# Nanobody recognition of an acidic helical face on a UPF0149 protein

A tryptophan set among glutamates was the most distinctive residue of the binding site on the target, a UPF0149 family protein from Gammaproteobacteria. The surrounding surface was largely helical, with acidic side chains interspersed among hydrophobic ones. The binder was a nanobody (VHH) of 124 residues. All structures and binding effects described here were computed, and experiments would be needed to confirm them.

Target sequence: MNDLATVDIDDLERMLKDAGTAFEAAEAHGAFCGRACLTGVAAIRDWQQELMAESDDANVLAHECNRALETLAADTLLKLDAGDMRFALLLPGDDELLQLRTAALADWCHGFMHGLVSAGGADQGAPADVLDFPDGSEILDDFSEITKAGASSDEGEESEWAYVELVEYVRVSVQLIYDETATLRVLPDASALEH

Starting nanobody: QVQLVESGGGLVQAGGSLKVSCAASGRTLRLNQFAWFRQAPGKEREFVSGIGLSGMTLYADSVKGRFTISRDNTKNTVSLQMDSLKPEDTAVYYCAAPVRPPFSLSIEEDYDYWGQGTQVTVSS

In silico complex, binder last:
Amino acid sequence: MNDLATVDIDDLERMLKDAGTAFEAAEAHGAFCGRACLTGVAAIRDWQQELMAESDDANVLAHECNRALETLAADTLLKLDAGDMRFALLLPGDDELLQLRTAALADWCHGFMHGLVSAGGADQGAPADVLDFPDGSEILDDFSEITKAGASSDEGEESEWAYVELVEYVRVSVQLIYDETATLRVLPDASALEH
Amino acid sequence: QVQLVESGGGLVQAGGSLKVSCAASGRTLRLNQFAWFRQAPGKEREFVSGIGLSGMTLYADSVKGRFTISRDNTKNTVSLQMDSLKPEDTAVYYCAAPVRPPFSLSIEEDYDYWGQGTQVTVSS
Repeated sequence: MNDLATVDIDDLERMLKDAGTAFEAAEAHGAFCGRACLTGVAAIRDWQQELMAESDDANVLAHECNRALETLAADTLLKLDAGDMRFALLLPGDDELLQLRTAALADWCHGFMHGLVSAGGADQGAPADVLDFPDGSEILDDFSEITKAGASSDEGEESEWAYVELVEYVRVSVQLIYDETATLRVLPDASALEH
Repeated sequence: QVQLVESGGGLVQAGGSLKVSCAASGRTLRLNQFAWFRQAPGKEREFVSGIGLSGMTLYADSVKGRFTISRDNTKNTVSLQMDSLKPEDTAVYYCAAPVRPPFSLSIEEDYDYWGQGTQVTVSS
């Protein structure tokens, strides 16, 4: 299910903690994706600066974390740009308790909406105000409901099914948002025309 | 908005097979799951089978092993292949889809769009 084999979520969790960051890995990945919808490759720098705001520059562990973050961001952008549905959310593996997986999905969605607001400007009222296409506000309302639901506790085949469907819904919705926001990331190349 | 249209119902002898189909049209961007429900005369409508965005399927115990749900995203259709039919499978079969992400596959109240239904009759 997770196709981000170049960055392991448990390794990234360790690196984020060792670097002294406040973000967990799922939330951090969501925040990158939210920023990336609006600013593309430029999101990497702003995202790393936010995550590492409390980190000491001389810390060797912070350098390891930043290299992992760069690898994750580059792989994510490659998959989002390709649009071939290889993009995946960075989430705990299928062998983890459903409660932990659903909490991580909620954190991922929270991060995504935080990233949209952060890249869209400080005075945006709600994440939905950043998106201007037919389904954008409905998708973000759904993400907001996912963040509020928390890890409550129906277990069994239907609860596992619901988790898988929500992950797939978030994955497809993020790709759609990324595709629909392409014009916000591309400025006309006026300098090329003036040369 | 979304319109769902079932087809393929009819009369079949017990032990026979029948395929019903549901075509979705209109604004289909948010169609992320489909379900079949059925209603026999004098009974409440009951869940039969569902298929999600991931391709995962669920079946009511009474039809498991006999019915197969599938979808074709290029045609926006969902189908229910019904084998080894029994007289108790006689019902109007309805296709349904939600407008929001699934909270439960089998709960009738979570579905917003419904077709008109197609009659399936299984004779003894």

Numbering runs sequentially along each chain and follows no antibody scheme. All mutations were in the binder, and every residue numbered 135 or higher belongs to the target. Each round was built on and compared with the template, the best design up to that point.

In the starting model, Arg27 and Arg30 of CDR1 formed salt bridges with target acids. CDR2 lay along the helix bearing Trp161 and Glu165, while CDR3 reached Asp142, Leu166 and Tyr169.

## CDR2 beside Glu165

After Leu53Phe in round 1, the predicted affinity was lower. The leucine, in CDR2, had packed against target Glu168 and Val172 and made a backbone hydrogen bond to Glu165. Phenylalanine kept these contacts and also reached Tyr169, but binder Leu29 lost its packing on Asp135. The contacts did not clearly explain the decline, and the template was unchanged.

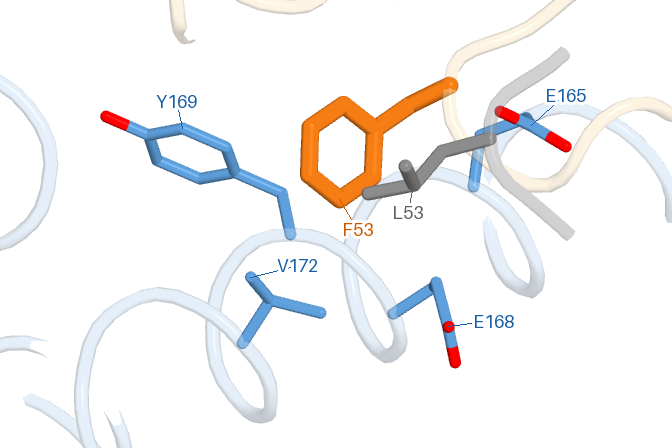
Leu53Phe near Glu165, Glu168, Tyr169 and Val172, with the old side chain in gray, the new one in orange and target residues in blue. These views use one predicted model apiece and draw its polar contacts as dashes; some don't hold up in repeat predictions, and the text doesn't count them.

Round 2 tried Ser54Asn, and binding dropped sharply in the model. The serine had hydrogen-bonded to target Glu165 through both its backbone and its side chain while resting against Glu168. The variant could not be placed reliably on the target and was discarded. Asparagine is also polar, but its longer amide may not have fitted where a short hydroxyl did.

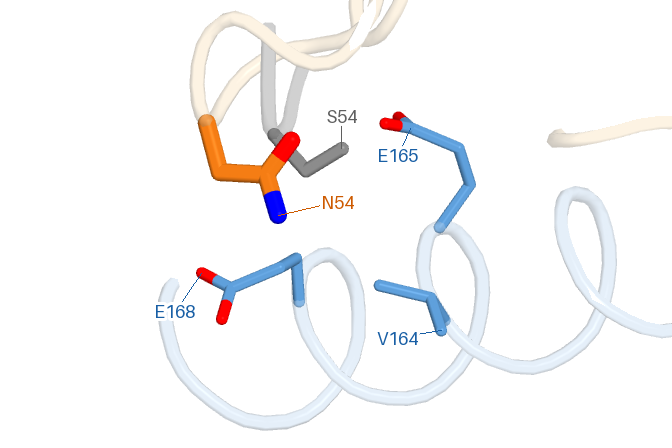
Ser54Asn beside target Val164, Glu165 and Glu168.

## CDR3 and the neighbouring loops

The round 3 variant, combining Leu29Tyr, Phe103Leu and Leu105Phe, was predicted to roughly preserve affinity. In CDR1, Tyr29 kept the leucine's contact with target Leu176 but not with Asp135. In CDR3, Phe103 had only grazed Ala162, and its replacement made no lasting contact. Phe105 packed on Glu165, giving up the leucine's contact with Trp161 and its backbone hydrogen bond to Glu158.

Elsewhere, binder Leu58 met Trp161 and Arg100 gained contacts with Glu138 and Asp142, while the salt bridges from Arg27 to Asp135 and from Arg30 to Glu138 were lost. Gains and losses may have cancelled, and the mutations were not retained.

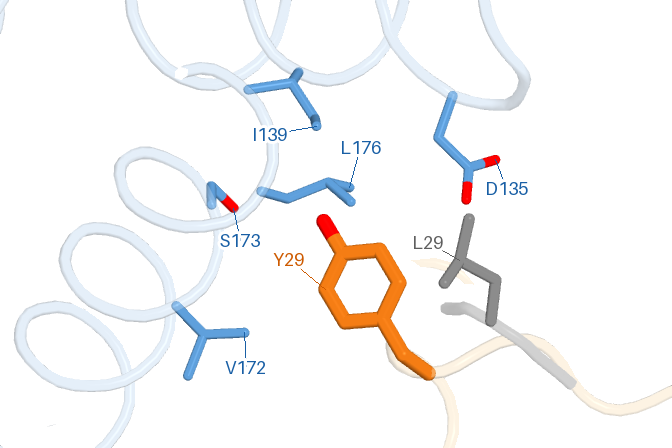
Leu29Tyr with target Asp135, Ile139, Val172 and Leu176.

In round 4, Gly52Ala, Arg100Lys and Pro101Gly together greatly weakened predicted binding. Gly52 of CDR2 had lightly touched target Trp161 and Glu165. In CDR3, Arg100 had formed a salt bridge with Asp142, and Pro101 had packed on Asp142, Leu166 and Tyr169. No dependable pose emerged, and the variant was rejected. Added bulk at position 52, altered charge geometry at 100 or loss of the rigid proline ring could each have contributed.

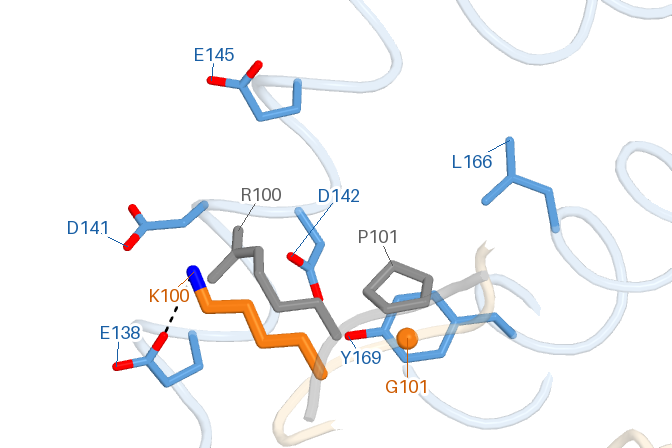
Arg100Lys and Pro101Gly near target Glu138, Asp142, Leu166 and Tyr169.

Introducing Leu105Asn in round 5 kept the computed affinity about the same. The leucine's packing on target Trp161 dwindled to a marginal contact, and the backbone hydrogen bond to Glu158 disappeared. This CDR3 side chain therefore seemed to contribute little, despite its hydrophobic partner. The template kept leucine.

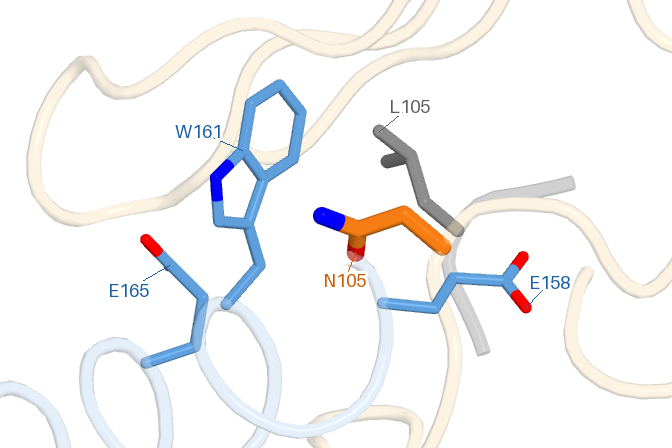
Leu105Asn beside target Glu158, Trp161 and Glu165.

Under Arg100Met in round 6, the modelled interface became stronger. Methionine traded the salt bridge with target Asp142 for packing against Asp142, Ile146 and Tyr169. Binder Leu58 also gained contact with Glu158 and Trp161, and Pro101 with Glu165, although Leu29 left Asp135. An exposed salt bridge competes with water, so covering the nonpolar surface beside it may have been worth more. The variant became the template.

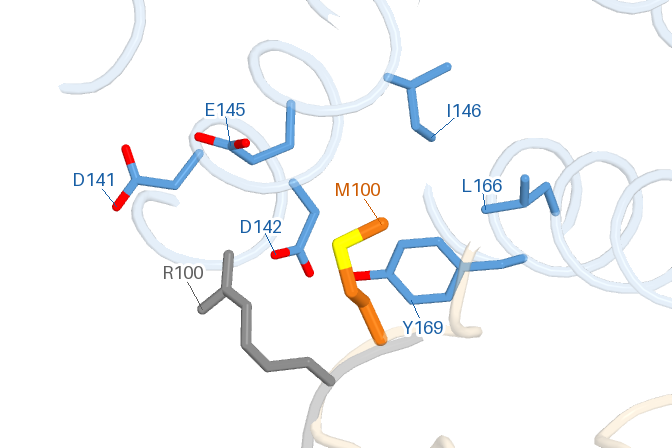
Arg100Met among target Asp142, Glu145, Ile146 and Tyr169.

## The surface around Trp161 and Leu166

After Leu58Tyr in round 7, the predicted affinity was higher. This CDR2 leucine had packed on target Glu157, Glu158 and Trp161. Tyrosine stayed on Trp161 and both packed against and hydrogen-bonded to Glu165. Its ring and hydroxyl plausibly suited a spot where an indole adjoins a carboxylate.

Nearby, binder Met56 lost Trp161 and Val164, Leu105 lost its backbone bond to Glu158, and framework Asp61 came close to the like-charged Glu157. Leu31 gained packing on Tyr169, as did Ser54 on Glu168. Tyr58 was carried forward with Met100.

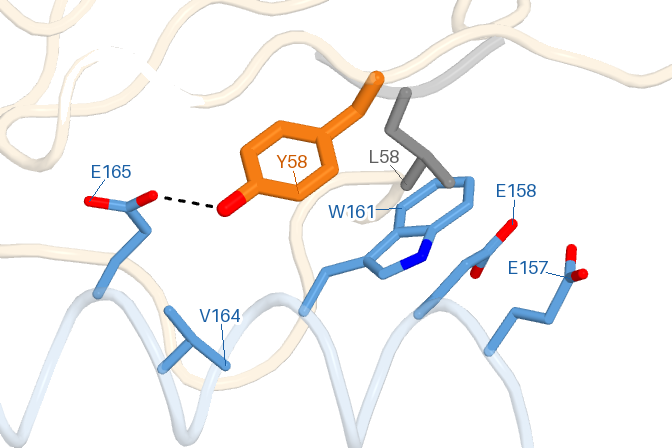
Leu58Tyr with target Glu157, Glu158, Trp161 and Glu165.

Round 8 tested Pro102Met, and modelled binding fell steeply. The CDR3 proline had only brushed target Ala162 and Leu166, yet the methionine variant had no reliable pose. Proline restricts the backbone, so it may have served mainly to shape the loop. It stayed in the template.

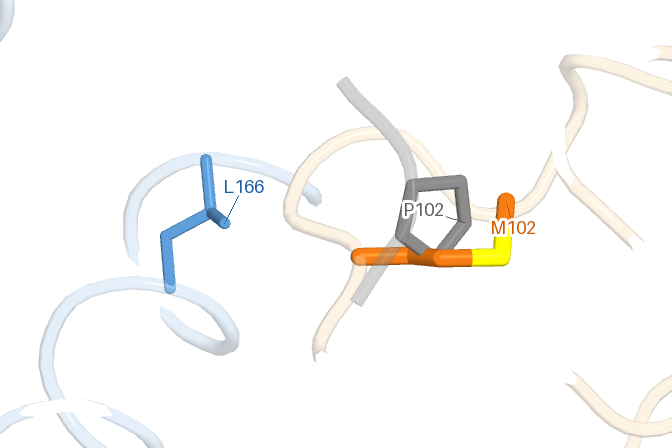
Pro102Met, laid onto the template's pose, beside target Leu166.

The round 9 variant, Gly52Arg, was predicted to lower affinity severely. Gly52 had made only slight contact with target Glu165, and no credible complex was found with arginine in its place. A positive charge might seem suited to this acidic helix, but there was probably no room for the side chain. The mutation was dropped.

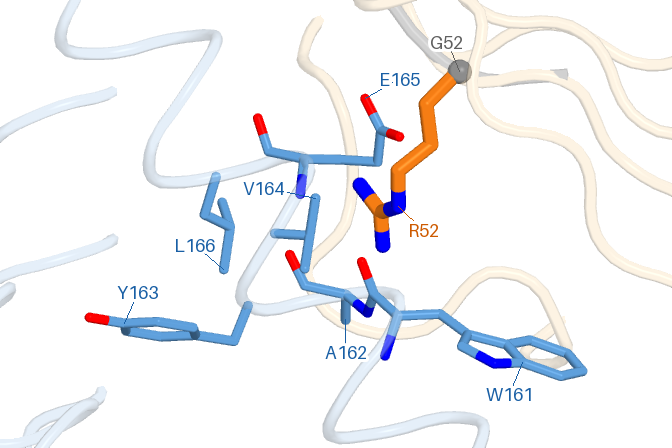
Gly52Arg, overlaid on the template's pose, against the target segment from Trp161 to Leu166.

In round 10, Phe103Ser markedly weakened predicted binding. In this template, Phe103 of CDR3 packed on target Ile146, Ala149 and Leu166, whereas serine barely reached Ala162. Binder Ser54 also lost Glu168, and Asp61 moved away from Glu157. Uncovering the hydrophobic patch was the likely cost, and phenylalanine was kept. Leucine had been tolerated here in round 3, but it was still hydrophobic, came with other mutations and replaced a ring that was then hardly engaged.

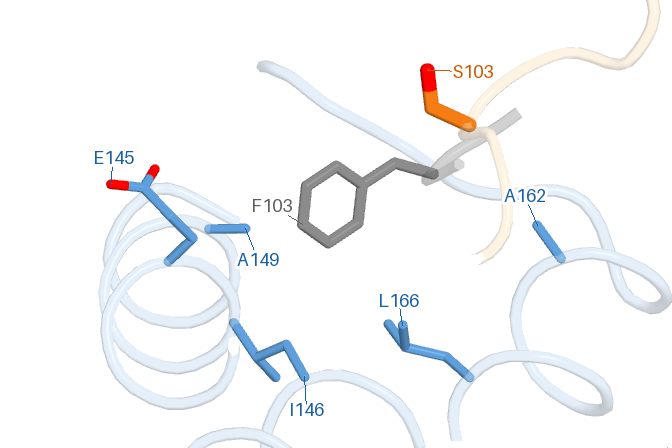
Phe103Ser with target Ile146, Ala149, Ala162 and Leu166.

Introducing Tyr59Phe in round 11 left the computed affinity essentially unchanged. Either ring at this CDR2 position made only glancing contact with target Trp161, suggesting that the hydroxyl had little role in binding. The template remained as it was.

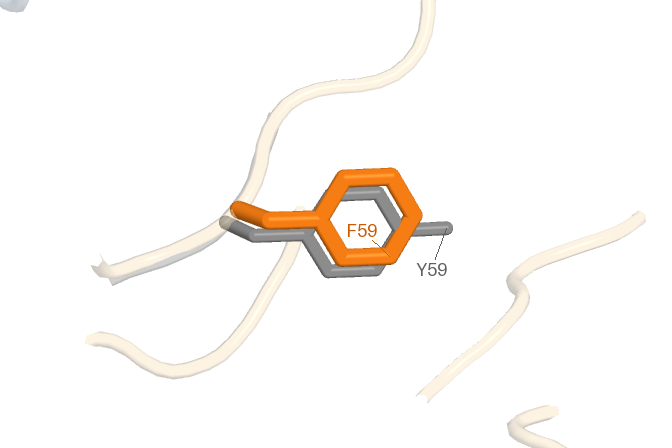
Tyr59Phe, with no target residue close enough to be drawn.

Under Gly52Lys in round 12, the modelled interface became far weaker. The glycine's slight contact with target Glu165 gave way to an uncertain pose, and the variant was set aside. Together with the arginine variant and the one containing alanine, this suggested that CDR2 needed glycine here, for close approach or for backbone shape.

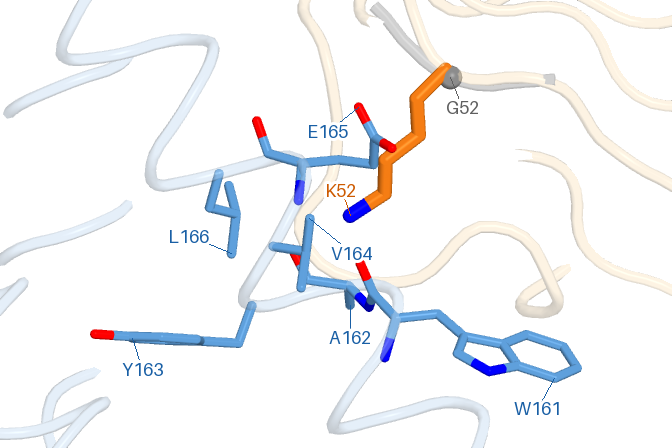
Gly52Lys, superimposed on the template's pose, near target Trp161, Val164 and Glu165.

After Pro102Phe in round 13, the predicted affinity was much lower. Proline had been at the fringe of target Ala162 and Leu166, and the aromatic replacement, like methionine, yielded no trustworthy complex. Both larger hydrophobic residues may have crowded the site or disturbed the Pro101–Pro102 segment. Proline was again retained.

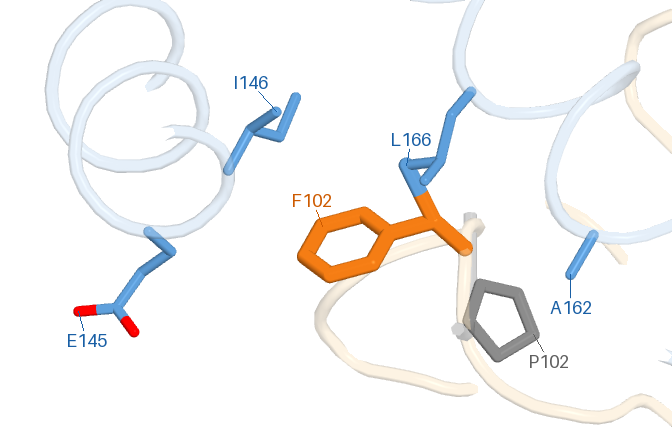
Pro102Phe near target Glu145, Ile146, Ala162 and Leu166.

## Contacts along the helix from Trp161 to Val172

Round 14 combined Thr28Ala, Leu31Val and Leu53Phe, and binding rose in the model. In CDR1, position 28 had no steady target contact before or after, and Val31 packed on Tyr169 as leucine had. Phe53 kept the backbone bond to Glu165 and the packing on Glu168 and Tyr169, and extended to Val172. Binder Arg30 gained packing on Glu138 and Met100 on Glu145. Leu105 formed a backbone-to-backbone hydrogen bond with Glu158, while Ser106 lost its bond to that residue.

Leu53Phe alone had been unfavorable in round 1, so its effect may have depended on the smaller Val31 or on the mutations adopted since. No single change could be credited, and all three entered the template.

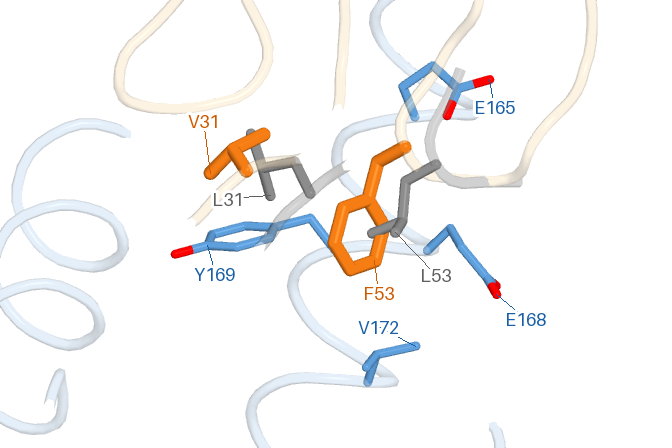
Leu53Phe and Leu31Val with target Glu165, Glu168, Tyr169 and Val172.

The round 15 variant, Tyr58Lys, was predicted to lower affinity substantially. Lysine packed only on target Glu158, giving up the tyrosine's contacts with Trp161 and Glu165, and it formed no salt bridge. Framework Phe47 also lost Trp161. Binder Met56 regained that tryptophan, Ser104 bonded to Glu158, Leu105 rearranged its bond there and Asp61 left Glu157, but these shifts apparently did not compensate. Tyrosine was kept.

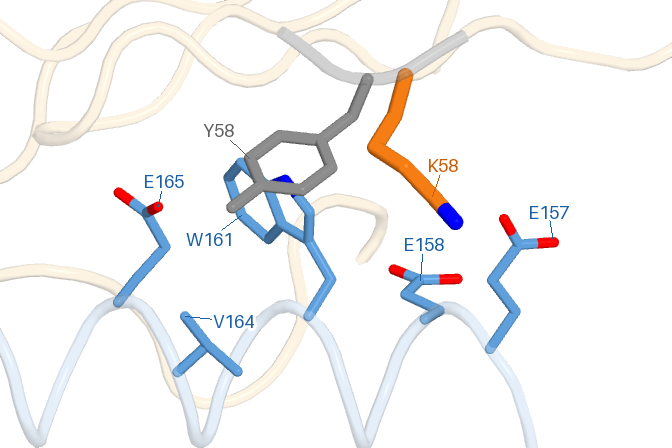
Tyr58Lys beside target Glu157, Glu158, Trp161 and Glu165.

## The assembled interface

The best design was the round 14 variant, carrying Thr28Ala, Leu31Val, Leu53Phe, Leu58Tyr and Arg100Met. Its interface was modelled with confidence, and its predicted binding was far better than that of the starting nanobody.

Final nanobody: QVQLVESGGGLVQAGGSLKVSCAASGRALRVNQFAWFRQAPGKEREFVSGIGFSGMTYYADSVKGRFTISRDNTKNTVSLQMDSLKPEDTAVYYCAAPVMPPFSLSIEEDYDYWGQGTQVTVSS

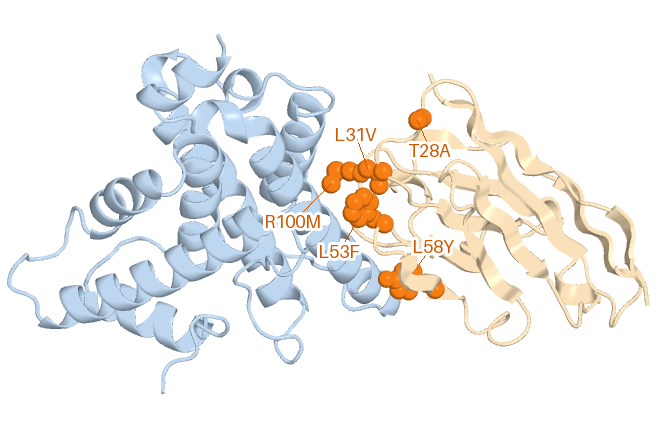
The whole final complex, with the target in pale blue, the binder in pale orange and side chains that differ from the start as orange spheres.

## What the target wants from a binder

The predictions favored covering the nonpolar parts of this acidic face while making well-placed hydrogen bonds to Glu165. In CDR2, that meant a tyrosine at binder position 58 spanning Trp161 and Glu165, a small hydroxyl at 54 and glycine at 52. In CDR3, it meant methionine at 100 and a large hydrophobic residue at 103 over Ile146 and its neighbours, with prolines at 101 and 102, although Pro101 was never mutated alone.

Arg30, never varied, supplied salt bridges to Glu138 and Asp142. Phe53 was favored only in the later template, alongside Ala28 and Val31. Positions 59 and 105 tolerated the substitutions tested.

The predictions argued against enlarging positions 52, 54 or 102, and against a small polar residue at 103. They also argued against choosing positive charge simply because the target is acidic: basic residues fared poorly at 52 and 58, and neutral methionine was preferred to arginine at 100.